The starting design was a nanobody directed at a DUF1878 family protein from Bacillaceae.

Target sequence: MTMNERLLEILFREVVASLAPEKRKVYEFIVNLEDELASKSQTPEEFLGLLKNHSPHQKAANEFNLTFGKTLMLMHEIEDEITTKLELRSSKIKWIDCTEHIKINQEYNKIYLLLS

Starting nanobody: QVQLQESGGGLVQPGGSLRLSCAASGFFPFRYMDNWVRQAPEKGLEWVSAISDNGKNIYYKDSVKGRFTVSRDNAKNTLYLQMNSLKPEDAAQYYCAKSKMSSFDKLDYRGQGTQVTVSS

Predicted structure:
């Protein structure tokens, strides 16, 4: 995994953490189910079958006392918010190699400062 | 806006190899699967391979397992398909496509494609 990929993961986690608690709970519930079903699948047909049988959006609707349609709309809203925040934060990032400017340990690898 | 551009197609002999690339521009939506699909003349779209955004979930159509390898370079926002031991039945227009994980069978974005031709 390259450094740019690690930065994007950090930004993604920070953006998700910045969501209102109600939105974050719904998002994480759905994402965790999607990841679980994907990890149990070895073929696309298996994954699709698990998605249809265990609908993460329907399960989230039941868990949070929402209609299926409102759950879909809420998830779209959350995904749009995440995308907007990621685009904003990524557009403001300047990578500065701080290895020579921050003398923490002379035997360390590269250190990058996130400016946001 | 997300834009997808495939490249790397061409003419090869049976048993040959090609490496397809798909460059994405725009933002990097999380919670998507990157897909390779193909379409031969007079046939519908056939799903070939997929890889999750974190690279941990990789899927292949049975007829290409062991011959094709999908991979991603997230720093370049590029999807790859290494195709080895190509057969005449692999000849098709190949597209990269993105689908949400929870609606995996719906392709939200698709490129214009790159042609793979296999002939002696």
């Amino acid at each position: 995994m390259t450094m740019n990929e690690r930065l994007l993961e950090i930004l993604f986690r920070e953006v998700v953490a910045s969501l209102a608690p109600e939105k974050r709970k719904v998002y994480e519930f759905i994402v965790n189910l999607e990841d679980e079903l994907a990890s149990k699948s070895q073929t696309p047909e298996e994954f699709l079958g698990l998605l249809k049988n265990h609908s993460p959006h329907q399960k989230a609707a039941n868990e949070f006392n929402l209609t299926f349609g409102k759950t879909l709309m809420l998830m779209h809203e959350i995904e749009d918010e995440i995308t907007t925040k990621l685009e904003l934060r990524s557009s403001k990032i300047k990578w500065i190699d701080c290895t020579e400017h921050i003398k923490i340990n002379q035997e360390y690898n590269k250190i990058y400062l996130l400016l946001s | 806006q997300v834009q997808l551009q495939e490249s790397g197609g061409g003419l090869v002999q049976p048993g040959g190899s090609l490496r397809l690339s798909c460059a994405a521009s725009g933002f990097f939506p999380f919670r998507y699967m990157d897909n390779w699909v193909r379409q031969a003349p007079e046939k519908g779209l056939e799903w070939v391979s997929a890889i999750s955004d974190n690279g941990k979930n990789i899927y292949y159509k049975d007829s290409v397992k062991g011959r094709f390898t999908v991979s991603r370079d997230n720093a370049k926002n590029t999807l790859y398909l290494q195709m080895n031991s190509l057969k005449p039945e692999d000849a098709a227009q190949y597209y990269c496509a993105k689908s949400k994980m929870s609606s995996f069978d719906k392709l939200d974005y698709r490129g214009q494609g790159t042609q793979v031709t296999v002939s002696s």

Every structure, gain, loss and tie described here was computed, not measured. Numbering runs sequentially along each chain, without an antibody scheme.

The nanobody's CDR1 lay against the target's helices, where it paired R31 with the acidic target residues E34 and D35. CDR2 covered target A38 and the loop from S41 to T43. CDR3 met a hydrophobic patch formed by target P44, F47 and L48, and framework W47 also rested on P44. Each candidate was made from, and compared with, the best design so far, called the incumbent.

## Candidate 1: K100R

In CDR3, K100 formed a hydrogen bond to target H76 and a salt bridge to E79. The takeaway for K100R was that predicted binding held steady, and the incumbent stayed.

Arginine kept the salt bridge but lost the hydrogen bond, while binder Y59 gained one to target S41. Either positive side chain apparently suited the neighboring acid.

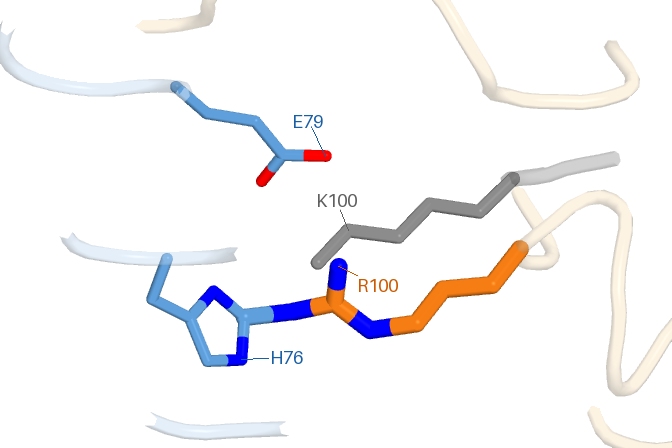
K100R beside target H76 and E79, with the old side chain gray, the new one orange and target residues blue. The close-ups each come from a single predicted structure, whose polar contacts are dashed; the description keeps to bonds found in a majority of the models.

## Candidate 2: M101I

M101, in CDR3, rested against target F47. The predicted consequence of M101I for complex formation was a loss, so methionine was retained.

The variant could not be placed reliably on the target. Isoleucine is also hydrophobic, but it branches near the backbone and may have lacked methionine's reach and flexibility.

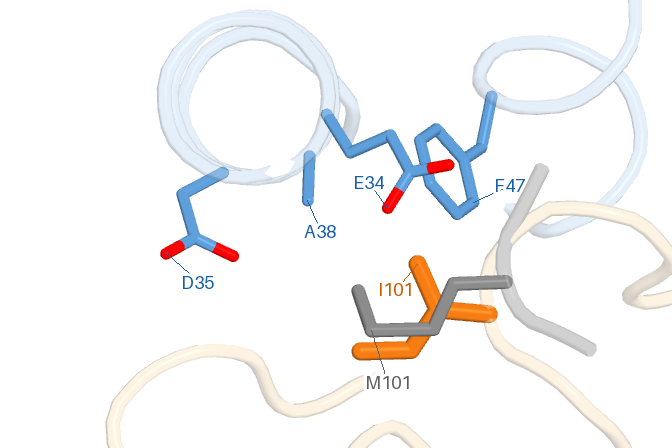
M101I with target E34, D35, A38 and F47.

## Candidate 3: F30V/D105P

F30 in CDR1 touched target L8, F12 and L86, and D105 in CDR3 touched target L48. Calculations indicated that F30V/D105P disfavored complex formation, and the pair was dropped.

No dependable model of the complex emerged. Valine offers less packing surface and proline restricts the backbone, but their effects could not be separated.

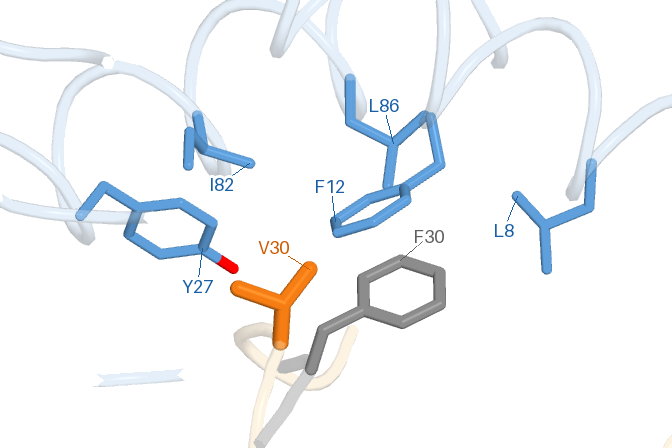
F30V with target L8, F12, Y27, I82 and L86.

## Candidate 4: R31Y

R31 in CDR1 lay against target V31 and made salt bridges to E34 and D35. Introducing R31Y was predicted to lower binding sharply, so arginine stayed.

The variant's position on the target was uncertain. A neutral aromatic ring cannot form those salt bridges, and probably nothing in this candidate compensated for them.

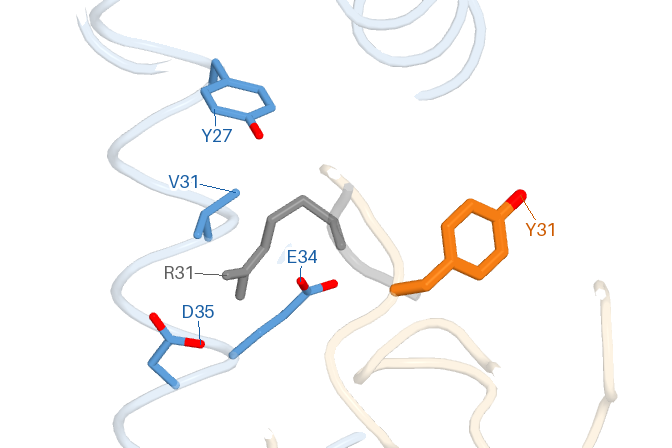
R31Y with target Y27, V31, E34 and D35.

## Candidate 5: Y59N

Y59 in CDR2 hydrogen-bonded to the backbone of target A38 and lay across S41, Q42, T43, P44 and F47. For Y59N, the takeaway was that modelled binding deteriorated greatly, and the incumbent stood.

There was no trustworthy structure to inspect. Asparagine can make hydrogen bonds, but was probably too small to cover this stretch as the ring had.

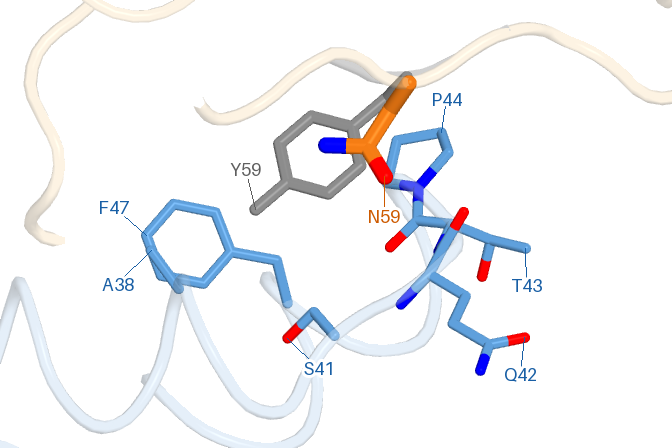
Y59N, laid onto the earlier design's pose, with target A38, S41, Q42, T43, P44 and F47.

## Candidate 6: D105K

This substitution reversed the charge of CDR3's D105, which contacted target L48. Its computed consequence for complex formation was a loss, and aspartate was kept.

The binding geometry was unresolved, and the old leucine contact did not explain the result. Repulsion from nearby target K52 was one possibility.

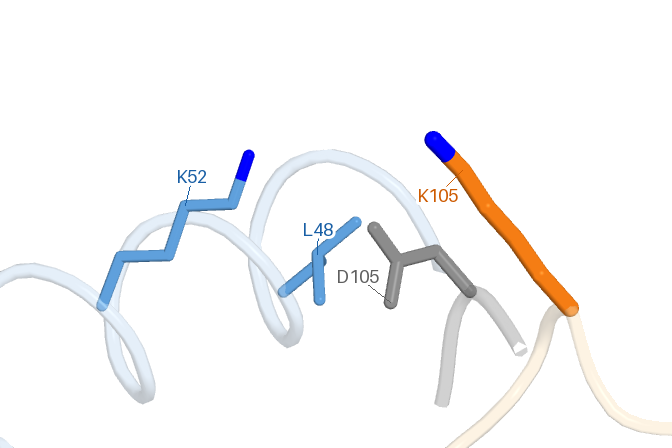
D105K with target L48 and K52.

## Candidate 7: N57W/S102Y

N57 in CDR2 touched target A38 and hydrogen-bonded to its backbone, while S102 in CDR3 touched and hydrogen-bonded to target E34. By calculation, N57W/S102Y disfavored complex formation, and neither substitution was kept.

No reliable placement was obtained. Both changes put large rings where small polar groups had approached the helix, so either could have caused crowding.

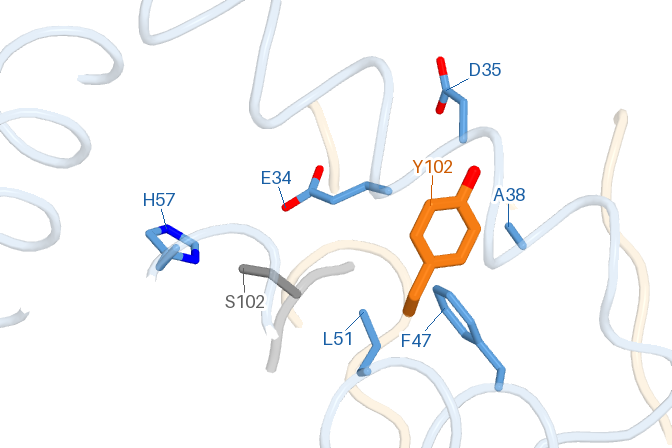
S102Y, laid onto the earlier design's pose, with target E34, D35, A38, F47, L51 and H57.

## Candidate 8: F104P

F104 in CDR3 sat on target P44 and F47. Introducing F104P was predicted to raise binding greatly, and this candidate became the incumbent.

Proline nestled against target F47, L48 and L51. Across the interface, binder F30 gained contact with target E79, I82 and T83. The compact, rigid ring may have fitted the hydrophobic patch better and steadied CDR3, letting CDR1 settle against its own helix.

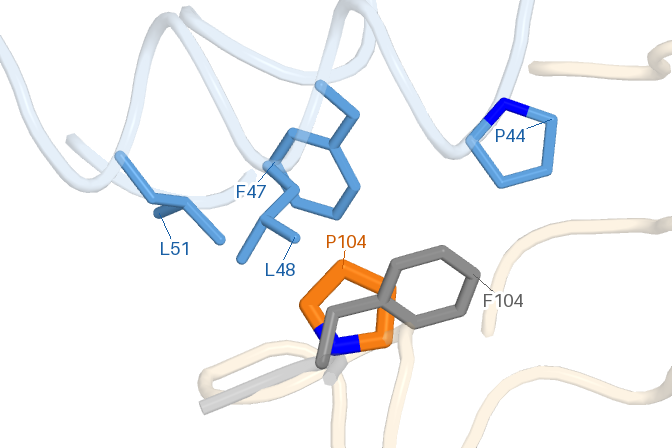
F104P with target P44, F47, L48 and L51.

## Candidate 9: F30I

In the new incumbent, CDR1's F30 touched target F12, Y27, E79, I82 and T83. The takeaway for F30I was that predicted binding improved, so it was carried forward alongside F104P.

Isoleucine packed against target Y27, E79 and I82, with a backbone hydrogen bond to T83. Binder R31 reached target E79, and binder N54 gained a hydrogen bond to target D35. In the framework, A75 met target N4 while N74 lost its packing against target E5. The smaller hydrophobe plausibly allowed neighboring residues a closer approach.

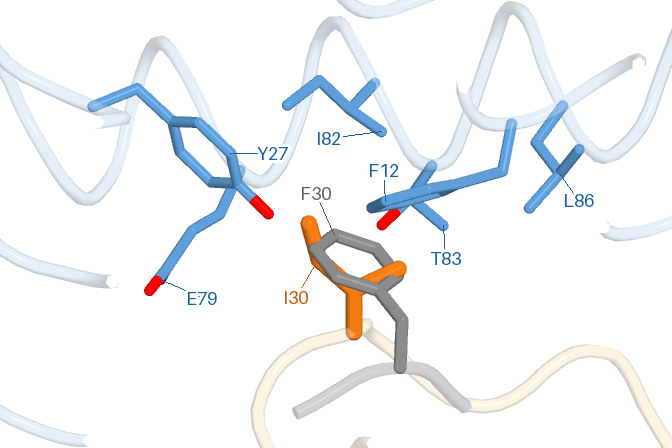
F30I with target F12, Y27, E79, I82, T83 and L86.

## Candidate 10: N54S/Y59D

Both positions lay in CDR2, where N54 hydrogen-bonded to target D35, and Y59 bonded to the target's A38 backbone and covered S41 through P44. The predicted consequence of N54S/Y59D for complex formation was a large loss, and the pair was discarded.

The complex could not be modelled with confidence. Losing the ring was a likely cause, given Y59N, although shortening residue 54 or adding negative charge could also have contributed.

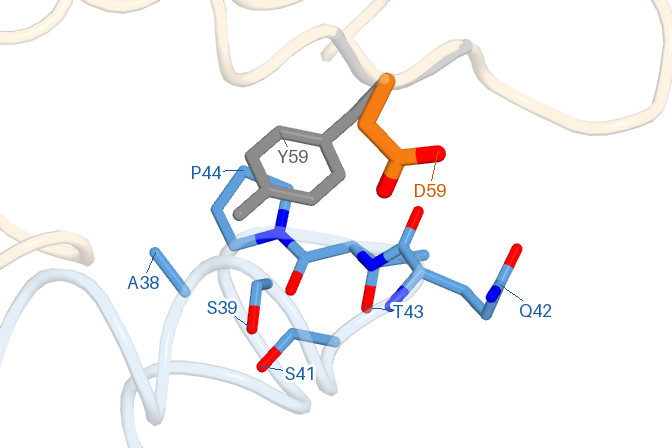
Y59D, laid onto the earlier design's pose, with target A38, S39, S41, Q42, T43 and P44.

## Candidate 11: P104Y

P104 in CDR3 contacted target F47, L48 and L51. Calculations indicated that P104Y strongly disfavored complex formation, so proline remained.

Tyrosine touched target P44 and L48. Binder F27, I30 and R31 lost their respective contacts with target T83, Y27 and E79. As with the original phenylalanine, an aromatic ring here seemed to compromise the seating of CDR1.

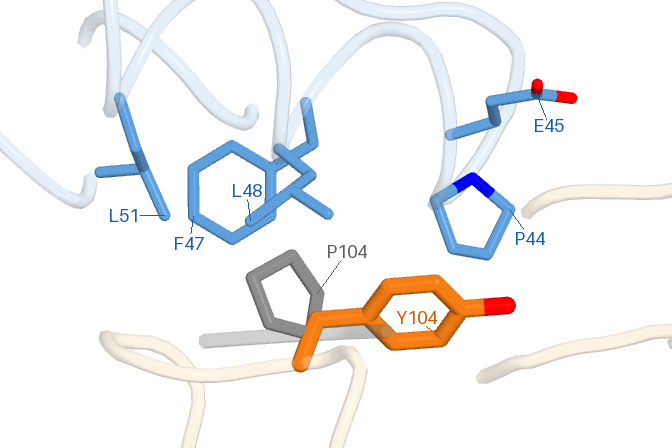
P104Y with target P44, E45, F47, L48 and L51.

## Candidate 12: N57L/S102G

N57 in CDR2 now lay against target A38 and S39, while S102 in CDR3 only grazed target E34, L51 and H57. Introducing N57L/S102G was predicted to lower binding steeply, and the incumbent was unchanged.

Leucine kept only A38, and glycine skimmed E34 and L51. Binder F28 gained target S90 and binder Y59 bonded to target S41, but binder F27, I30 and R31 lost target L86, Y27 and E79, respectively. Lost polarity at 57 or a looser CDR3 might have been responsible.

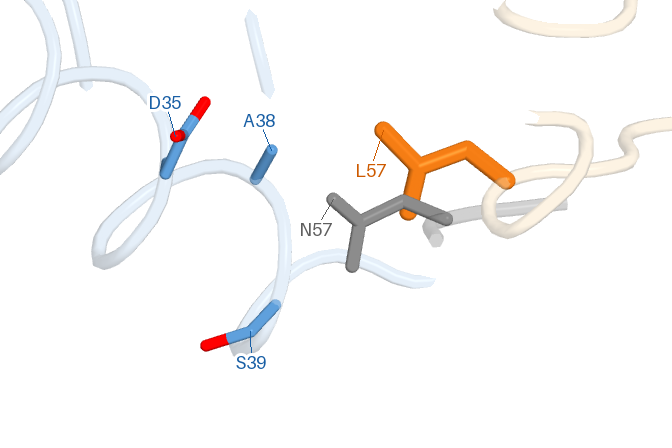
N57L with target D35, A38 and S39.

## Candidate 13: I30W

I30 in CDR1 touched target Y27, E79 and I82 and had a backbone hydrogen bond to T83. The takeaway for I30W was that computed binding deteriorated severely, so isoleucine stayed.

Tryptophan met target F12, E79 and I82 but gave up Y27 and the T83 bond. Binder R31, N54 and N57 lost their respective contacts with target E79, D35 and S39. Together with F30I, this suggested that aromatic bulk here held neighboring residues away from the target.

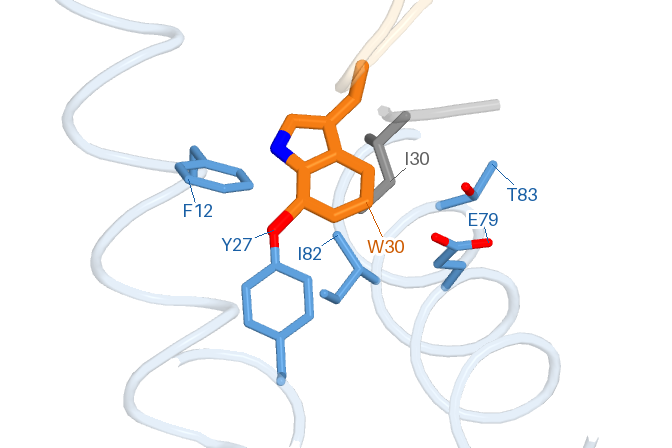
I30W with target F12, Y27, E79, I82 and T83.

## Candidate 14: M101F

CDR3's M101 still leaned on target F47. For complex formation, the modelled consequence of M101F was a loss, and it was not adopted.

Phenylalanine kept F47 and added target E34 and A38, but binder N54 lost its bond to target D35, and binder N57 left target S39. The rigid ring seemed to gain local packing at CDR2's expense.

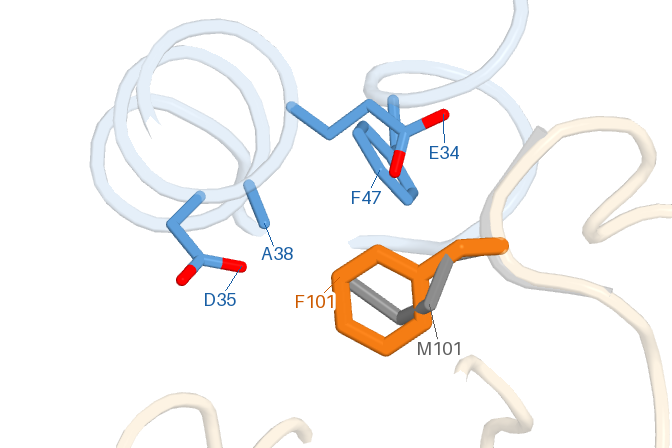
M101F with target E34, D35, A38 and F47.

## Candidate 15: M101F/P104F

Within CDR3, M101 touched target F47, and P104 touched F47, L48 and L51. Calculations indicated that M101F/P104F heavily disfavored complex formation, leaving the incumbent in place.

F101 again met target E34, A38 and F47, while F104 met P44, F47 and L48. The same CDR2 contacts disappeared, although binder Y59 gained a hydrogen bond to target S41. The drop exceeded that for M101F alone, further supporting proline at 104.

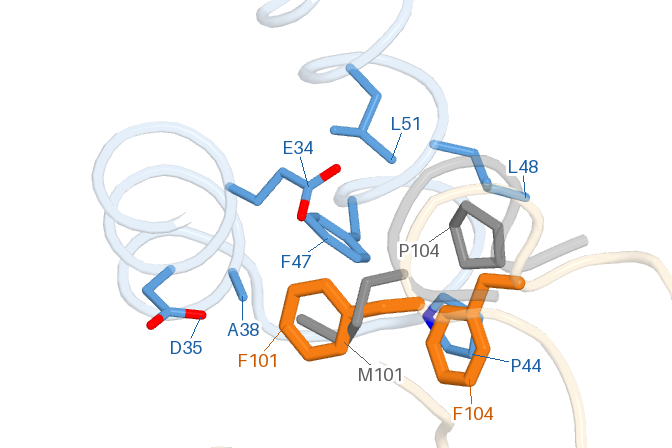
M101F/P104F with target E34, D35, A38, P44, F47, L48 and L51.

## Candidate 16: R31I/Y59W

R31 in CDR1 made salt bridges to target E34 and D35 and touched V31 and E79. Y59 in CDR2 bonded to the target's A38 backbone and spanned S41 through P44. Introducing R31I/Y59W was predicted to leave binding roughly intact, and the incumbent was retained.

The nanobody shifted on the target. Isoleucine met target F12 and T83, while tryptophan covered A38, Q42, T43, P44 and F47 and hydrogen-bonded to S41. Binder F27 left target T83, L86 and E87, but binder F28 and P29 reached target L8, with F28 also touching L86. This rearranged packing may have offset the missing salt bridges, though neither substitution was shown to be neutral alone.

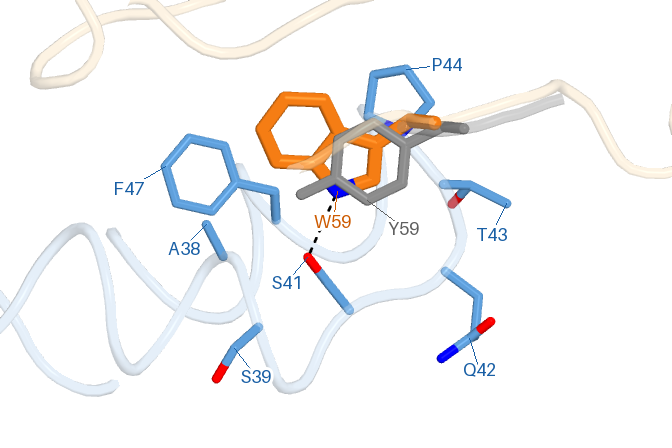
Y59W with target A38, S39, S41, Q42, T43, P44 and F47.

## Candidate 17: F28I/N57T

F28 in CDR1 only brushed target T83, and N57 in CDR2 rested on target A38 and S39. The takeaway for F28I/N57T was that predicted binding improved, making this candidate the incumbent.

Both new residues kept their predecessors' contacts, while binder F27 lost target L86 and binder I30 lost target Y27. The contacts did not explain the gain, and neither substitution could be credited separately.

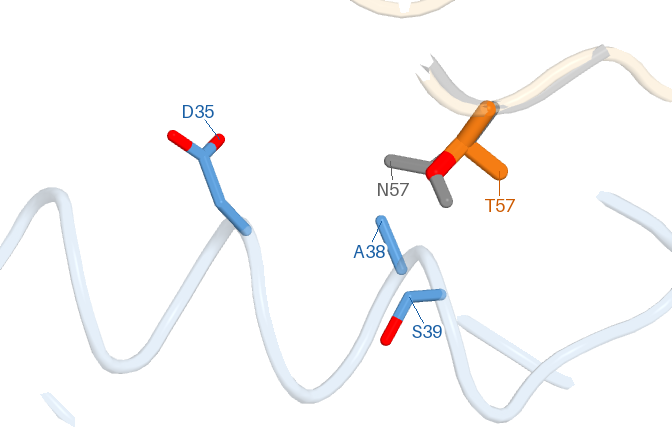
N57T with target D35, A38 and S39.

## Candidate 18: T57M/M101V

T57 in CDR2 contacted target A38 and S39, and M101 in CDR3 contacted target F47. The computed consequence of T57M/M101V for complex formation was a large loss, and the pair was set aside.

M57 touched target D35 and A38, and V101 touched E34 and F47. Binder F27 and I30 regained target L86 and Y27, and binder Y59 bonded to target S41. However, binder R31 lost target E79 and binder N54 lost its bond to target D35. Extra length at 57 or branching at 101 may have disturbed the fit.

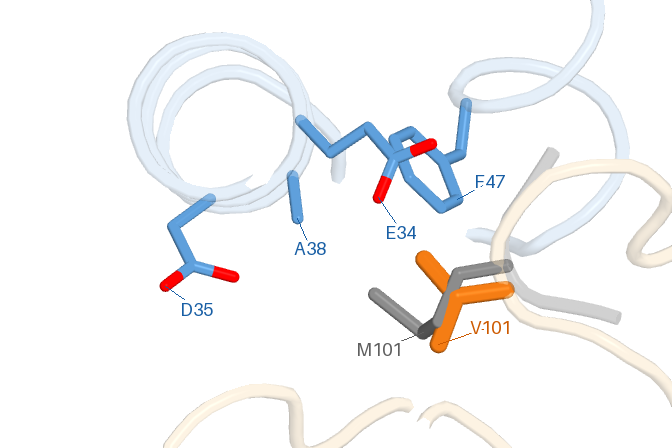
M101V with target E34, D35, A38 and F47.

## The resulting design

The best design overall was candidate 17, carrying F28I/F30I/N57T/F104P. It was predicted to bind far better than the start, and its interface was modelled with confidence.

Final nanobody: QVQLQESGGGLVQPGGSLRLSCAASGFIPIRYMDNWVRQAPEKGLEWVSAISDNGKTIYYKDSVKGRFTVSRDNAKNTLYLQMNSLKPEDAAQYYCAKSKMSSPDKLDYRGQGTQVTVSS

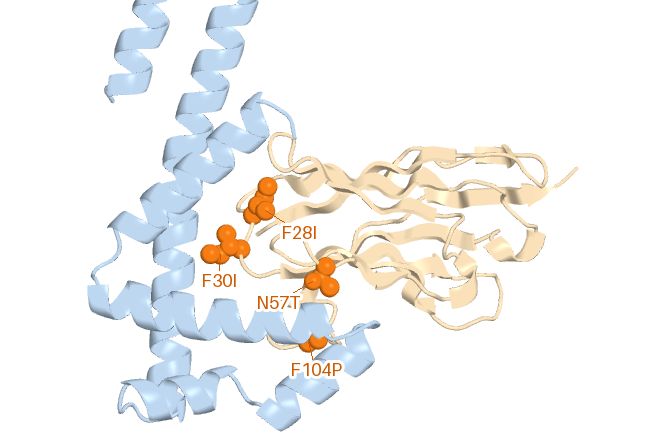
The whole final complex, with the target pale blue, the binder pale orange and side chains that differ from the start as orange spheres.

The predictions favored a compact fit against the target's F47, L48 and L51, with proline at binder position 104 and flexible methionine at 101. In CDR1, they favored a medium-sized aliphatic residue, isoleucine, at 30 against target E79 and I82, and arginine at 31 facing target E34 and D35. That arginine was replaced without a predicted cost only alongside Y59W, in a shifted arrangement.

In CDR2, they favored a broad aromatic ring at 59 over target S41 through P44, and a small polar residue at 57 beside target A38 and S39. Threonine did best there, though only tested together with I28. The hydrogen bond from binder N54 to target D35 accompanied the best designs.

The predictions argued against aromatic rings at binder positions 30, 101 and 104, branched side chains at 101, small polar residues at 59, tyrosine alone at 31 and lysine at 105. Larger hydrophobes at 57 and replacements for S102 also fared poorly, but only paired substitutions tested them. Added bulk often cost contacts in another loop, so the models favored side chains that let all three CDRs sit on the target together.